User: A cysteine followed by three prolines stands out in this site on a gamma-glutamylcyclotransferase AIG2-like domain-containing protein from Oceanospirillaceae.

The target is: MEGDYLFVYGSLRPAARGTGNISGADRARELLTEDRHEGAATLPGQLISLGLYPGWLAPERVSDSLSSIAVQGDIYRVDDSILAYLDVYEGCSVSCPPPHEYRRRKAKAKTLSDSEFDVWVYEYIGFEAGISRRYRKVPSNDWLKM

The starting minibinder is: PNPELERRLEAIYERVKDNKHARRALYRFASAMRGGTATEAEYRELYEKNRAILIILGDEGMLPVLEELLALALEFQARQ

Backbone model:
Amino acid sequence: MEGDYLFVYGSLRPAARGTGNISGADRARELLTEDRHEGAATLPGQLISLGLYPGWLAPERVSDSLSSIAVQGDIYRVDDSILAYLDVYEGCSVSCPPPHEYRRRKAKAKTLSDSEFDVWVYEYIGFEAGISRRYRKVPSNDWLKM
Amino acid sequence: PNPELERRLEAIYERVKDNKHARRALYRFASAMRGGTATEAEYRELYEKNRAILIILGDEGMLPVLEELLALALEFQARQ
Repeated sequence: MEGDYLFVYGSLRPAARGTGNISGADRARELLTEDRHEGAATLPGQLISLGLYPGWLAPERVSDSLSSIAVQGDIYRVDDSILAYLDVYEGCSVSCPPPHEYRRRKAKAKTLSDSEFDVWVYEYIGFEAGISRRYRKVPSNDWLKM
Repeated sequence: PNPELERRLEAIYERVKDNKHARRALYRFASAMRGGTATEAEYRELYEKNRAILIILGDEGMLPVLEELLALALEFQARQ
């Protein structure tokens, strides 16, 4: 089956259950079923904390040195209906008014076995949109090891 | 910059900061209010779009906050 893959790095990770309940997260977790889980993976870039949830900055948008530790996450198989809901959940569907805090883009993730996946990921863009003024880098690049 | 507006927005932020989707509604209204050119019709359209989003995400409990944001936007628009 042809399909899309999604890299998740925050509350939608399987190990994040019961942490930081965000409205709509239970529905999102129900869509990301265990049989869709491809495994733990990493993504180049910088994880930031926005308080109760994280953001991922792509390597080209990190103005200082890029961390040598890749961002920790998980890959899920997804389809268009899952992505449509998640676009609303992340506030960047076509029906969501601007400014947008995230955008969905492609990136390359690696599994623990060094297999590469072309994945969707929600990139934090709140700085360009003039939204965010409060964040800090997550030194571990792992939301579960704050 | 309007200090009263910013204080009122900050007060709402403190009530919604733990609700990702209500906080986004706040950002959208704040952006429009700071821009200073939105009409009443544009604020009401923004309200309806955000209302639909909150309903989709199961966040109907935040609709009173959304009504407060609309009222605030219209109040400050009328002063200008």

How do they meet?

Expert: Binder helix 2 lies against target Y53, E90 and E101, while helix 3 reaches target Y85, V88, Y89, C96 and P97. All structures here are model-generated, and all binding effects are predicted from them, not measured.

User: What does R28M do? Binder R28, in helix 2, rests on target P97 and hydrogen-bonds to its backbone.

Expert: Predicted binding is greatly reduced. No reliable pose emerges, perhaps because methionine cannot donate that hydrogen bond.

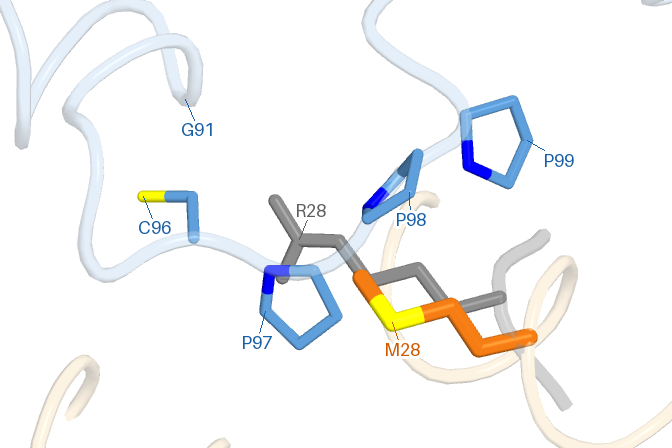
R28M beside target G91 and C96 to P99, with the old side chain gray, the new orange and the target's residues blue. Dashes in these pictures mark polar contacts in a single prediction; the text counts only contacts that most of the models share.

User: And G58L, in the loop after helix 3, where glycine has no stable target contact?

Expert: This candidate is favored by the calculation and becomes the incumbent, the design that changes build on. Leucine only grazes target S23, so the contacts hardly explain the gain.

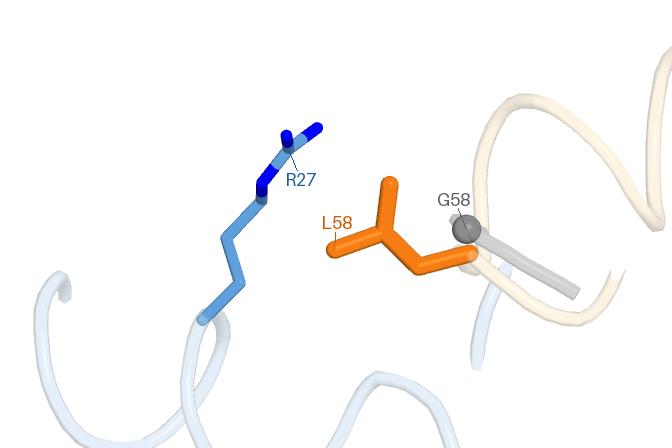
G58L near target R27.

User: What about R23Y+D59Q? Binder R23, in helix 2, touches and hydrogen-bonds to target Y53, while loop residue D59 touches target S23.

Expert: The pair underperforms in silico. Tyrosine meets target R133 instead, and glutamine stays on S23. Losing Y53 might matter, but neither change is isolated.

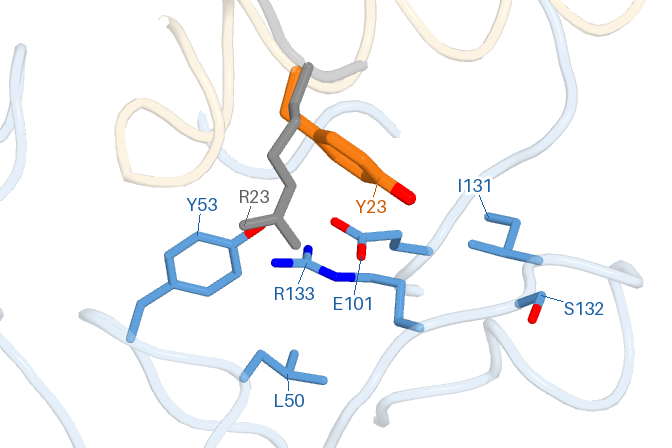
R23Y among target L50, Y53, E101 and R133.

User: R28L+L58D replaces the arginine bonded to target P97 and the leucine grazing target S23. What happens?

Expert: There is a large predicted loss. The new leucine touches P97 without a hydrogen bond, aspartate finds no steady partner, and binder H21 and R24 switch backbone partners. A need for a donor at 28 would fit, though aspartate may contribute.

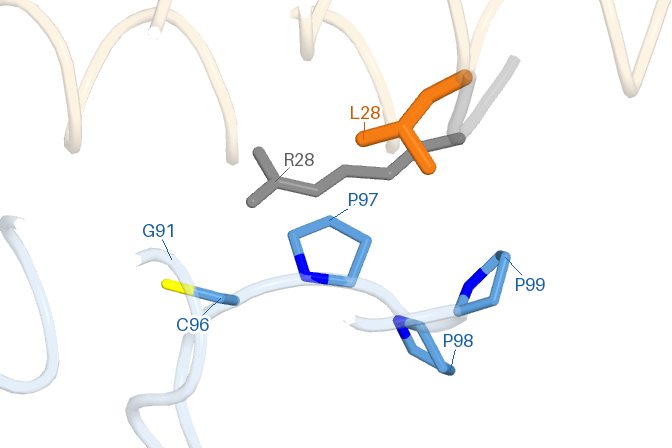
R28L beside target G91 and C96 to P99.

User: How about K20R+L46H? In helix 2, K20 contacts target I22 and Y53 and forms a salt bridge with E90. In helix 3, L46 touches target P97.

Expert: The calculation strongly disfavors it. Arginine keeps the bridge but leaves I22, histidine still touches P97, and binder R24 loses its own E90 bridge. Two arginines may crowd that glutamate, but either change could be responsible.

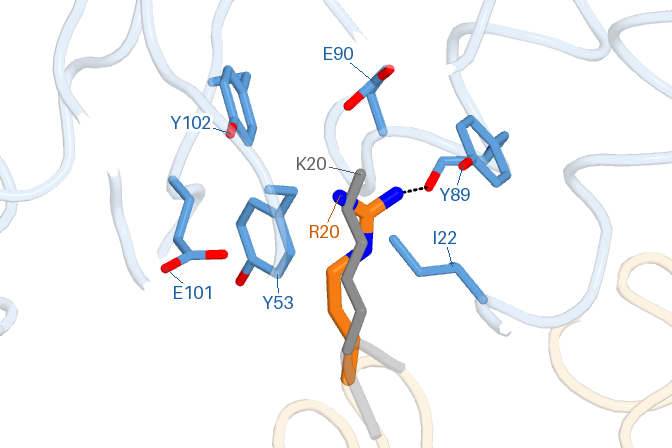
K20R among target I22, Y53, Y89 and E90.

User: And L46I alone, at that same contact with target P97?

Expert: It is less likely to bind, by the model. Isoleucine makes no lasting contact, suggesting that branching nearer the backbone reaches the proline ring poorly.

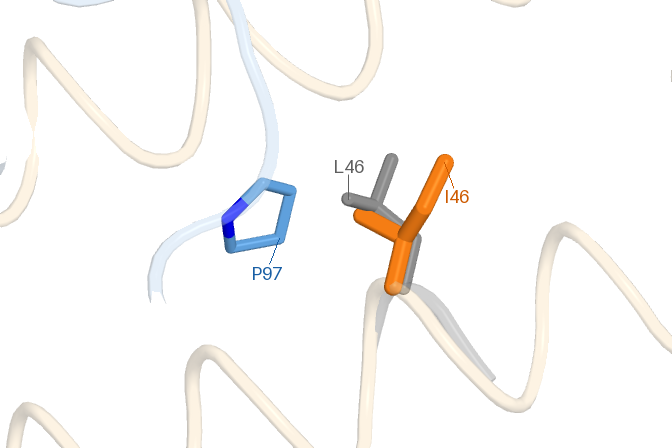
L46I near target P97.

User: Binder R24, in helix 2, forms salt bridges with target E90 and E101, bonds to the Y89 and E90 backbones, and touches G91 and Y102. What does R24K do?

Expert: Predicted binding is essentially unchanged, so the incumbent stays. Lysine touches E90 and G91 and keeps the E101 bridge, suggesting that arginine's wider network brings little net benefit.

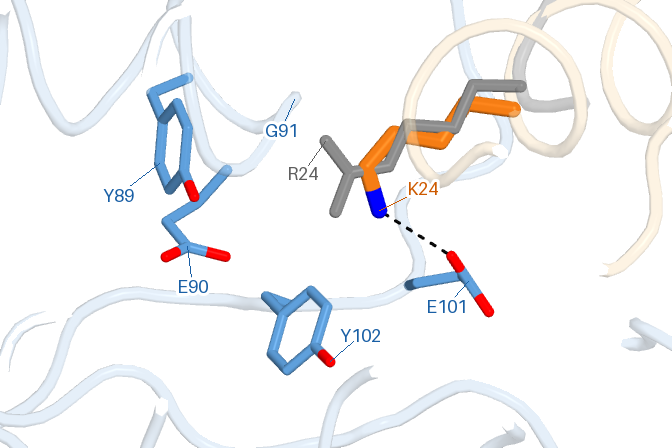
R24K among target E90, G91 and E101.

User: What about R24Q+L58G, replacing that arginine and the leucine near target S23?

Expert: A large predicted gain makes this the incumbent. Glutamine hydrogen-bonds to target E101 and the E90 backbone, while binder R23 and R28 gain bonds to the backbones of target L50 and G91. With glycine restored, only R24Q differs from the start, so it earns the credit. A smaller, neutral side chain may let the neighboring arginines settle.

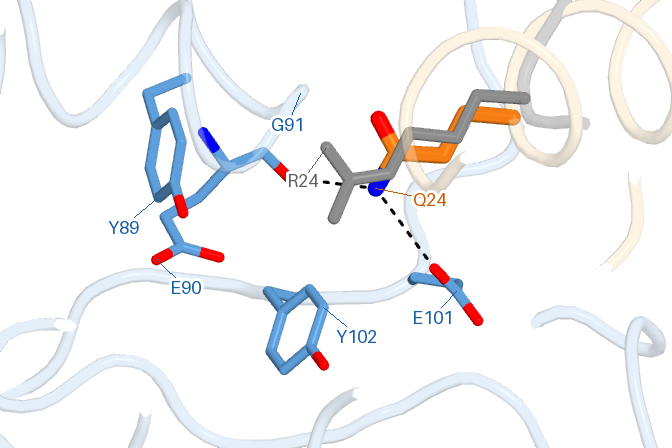
R24Q among target E90, G91 and E101.

User: And Y13W+I56M? Y13, in helix 1, has no regular partner, while I56, in helix 3, bonds through its backbone to target R27.

Expert: The calculation is indifferent, and neither is kept. Tryptophan meets target R134 and methionine meets V88, possibly offsetting the lost R27 bond.

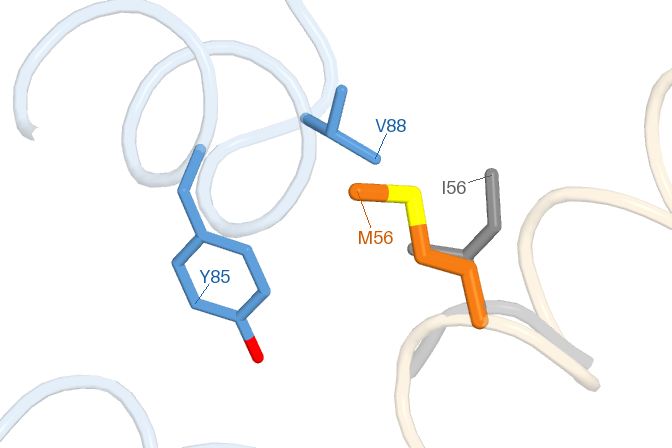
I56M near target Y85 and V88.

User: What does I56M do alone, starting from that same bond to target R27?

Expert: Predicted binding again holds level. Methionine exchanges the bond for contact with target V88, apparently an even trade.

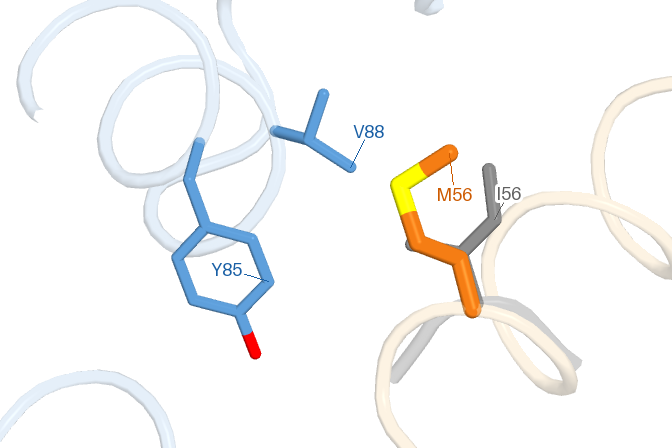
I56M beside target Y85 and V88.

User: How about I56F+D59S? Besides that position, it alters the aspartate now touching and hydrogen-bonding to target S23.

Expert: It roughly ties in silico and is not kept. Phenylalanine covers target Y85 and V88 without the R27 bond, and serine retains the S23 bond. Extra hydrophobic contact here seems to add little.

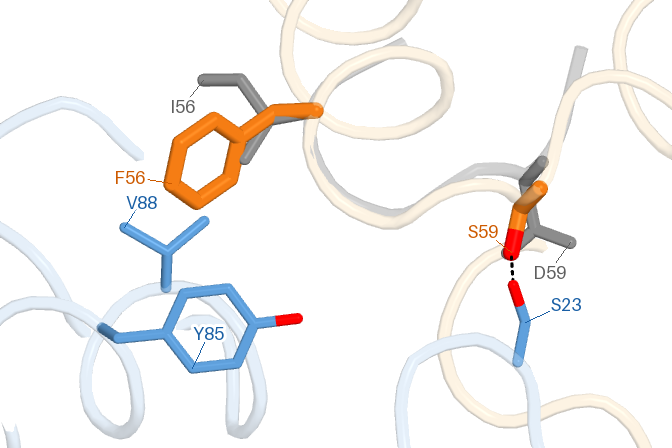
I56F+D59S near target S23, Y85 and V88.

User: And Y13W+N19D? Binder Y13 lacks a steady contact, and N19, in the loop before helix 2, brushes target S23.

Expert: Predicted binding is improved, and both changes carry forward. Tryptophan just reaches target R134, aspartate has no stable partner, and binder Q24 now rests against target E101. These contacts explain little, and neither change can claim the gain alone.

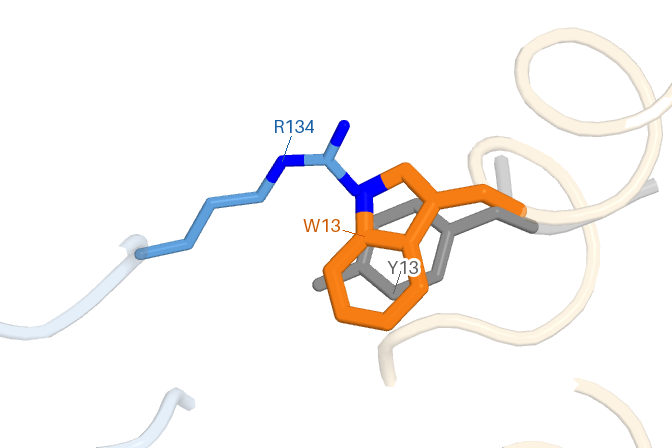
Y13W near target R134.

User: What about H21A+L57S? H21, in helix 2, touches target S23 and Y89 and bonds to the S23 backbone. L57, in helix 3, covers target Y85, V88 and Y89 and bonds backbone to backbone with G24.

Expert: This candidate is far less likely to bind, by the model. Alanine loses contact and serine only skims the surface. Shrinking both side chains probably uncovers the patch around Y89, though their shares are unknown.

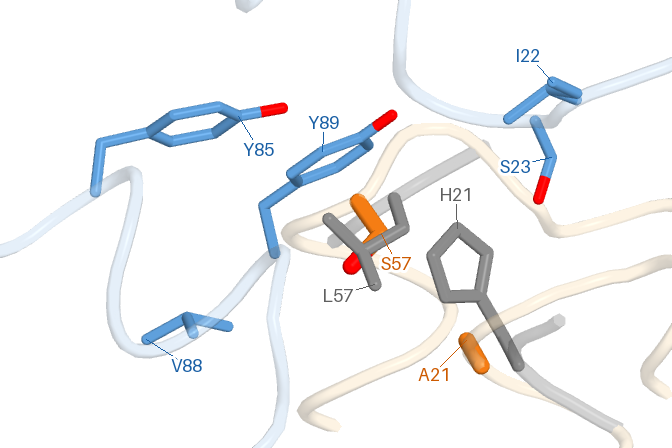
H21A+L57S among target S23, Y85, V88 and Y89.

User: And D59P, at the aspartate hydrogen-bonded to target S23?

Expert: The result is a predicted loss. Proline scarcely reaches S23, and either the missing bond or a stiffer loop could explain it.

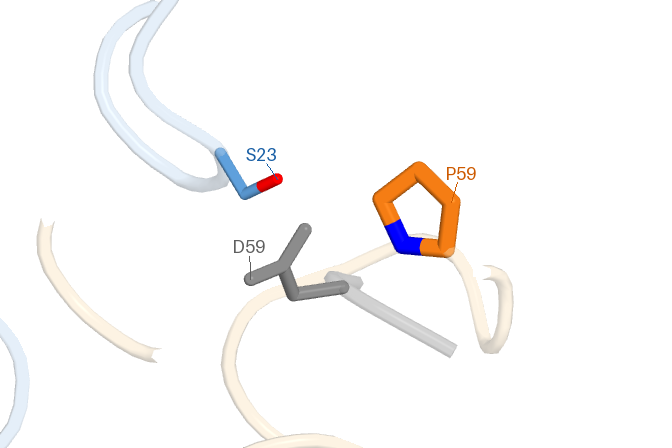
D59P beside target S23.

User: Binder Y27, in helix 2, lies against target E101 and I131. What does Y27W do?

Expert: The model has no real preference, so tyrosine stays. Tryptophan meets the same partners, suggesting the smaller ring suffices.

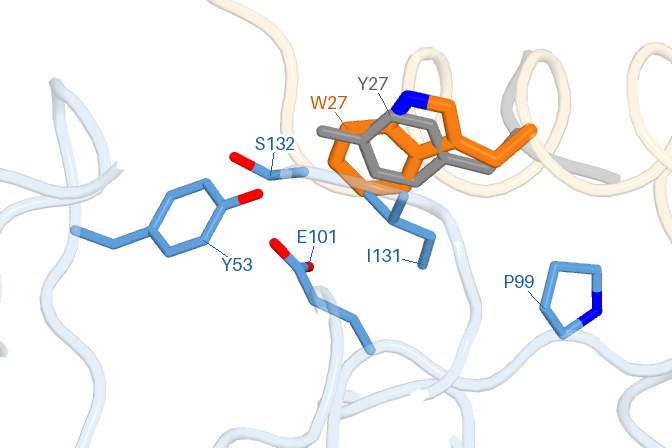
Y27W among target P99, E101 and I131.

User: How about R23S? That arginine now touches and hydrogen-bonds to target L50 and Y53, and forms a salt bridge with E101.

Expert: Predicted binding is about the same, and the incumbent stands. Serine merely brushes target Y53 and R133. Perhaps arginine's contacts only repay the cost of immobilizing it and stripping away its water.

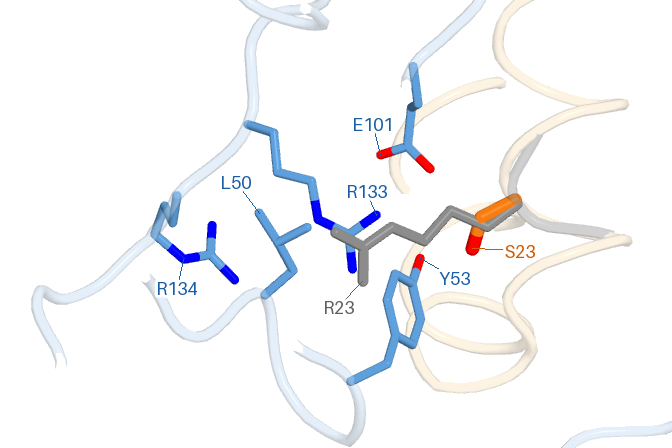
R23S among target L50, Y53, E101 and R133.

User: And K20H+D59Y? The lysine touches target I22 and Y53 and pairs with E90, while the aspartate bonds to target S23.

Expert: It underperforms badly in silico. Histidine bonds to the target Y89 backbone and tyrosine to those of S23 and G24, but the E90 salt bridge disappears, as does binder Q24's hold on target E101. Lost charge pairing is a plausible cause, though the bulky tyrosine may also matter.

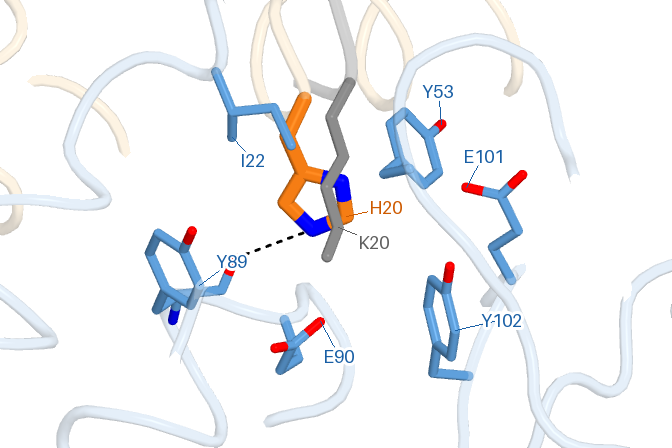
K20H among target Y89, E90 and Y102.

User: What about W13Y+Q24R? The tryptophan grazes target R134, and the glutamine bonds to target E101 and the E90 backbone.

Expert: Predicted binding is sharply reduced. Arginine regains its salt bridges, but binder R23 loses its bond to target L50, and binder K20 sits less snugly on E90. This fits the earlier preference for glutamine, although W13Y may contribute.

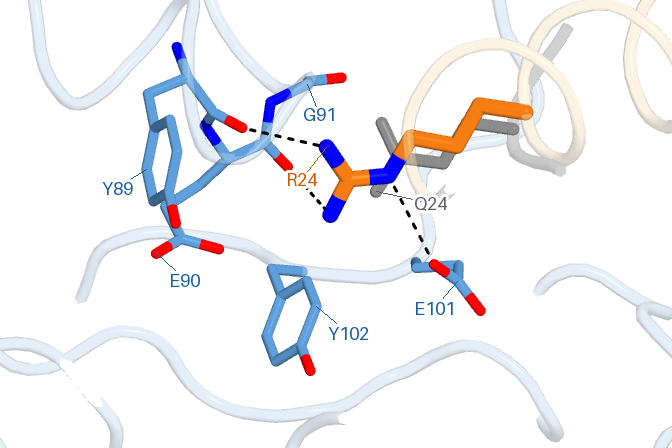
Q24R among target Y89, E90, E101 and Y102.

User: Which design comes out best, and what does this target want?

Expert: The best carries Y13W+N19D+R24Q. It has a confidently modelled interface and far outperforms the start in silico.

Its sequence is: PNPELERRLEAIWERVKDDKHARQALYRFASAMRGGTATEAEYRELYEKNRAILIILGDEGMLPVLEELLALALEFQARQ

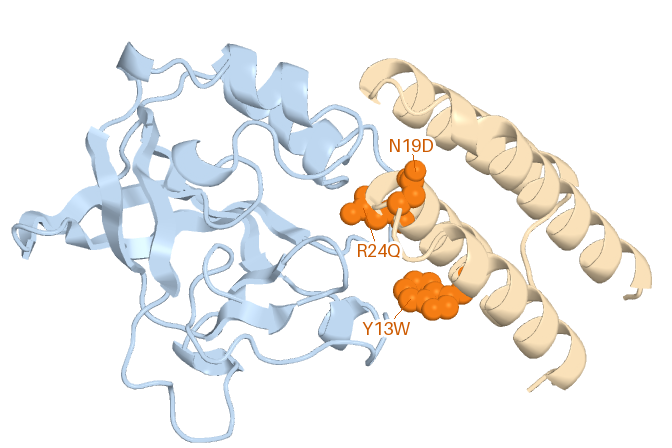
The final complex, with the target pale blue, the binder pale orange and side chains differing from the start as orange spheres.

The predictions favor a polar face on binder helix 2: lysine at 20 pairing with target E90, neutral glutamine at 24 between target E90 and E101, and arginine at 28 bonding to the backbone by the prolines. Around it, they favor leucine at 46 on target P97, histidine at 21 and leucine at 57 over target Y89, and a small hydrogen-bonding residue at 59 for target S23. Support for 20, 21 and 57 comes only from paired changes, as does the benefit of binder W13 with D19.

Binder positions 23, 27 and 56 tolerate some variation without a predicted gain. The calculation disfavors methionine and probably leucine at 28, isoleucine at 46 and proline at 59. It also argues against a positive side chain at 24, despite the acidic target residues nearby.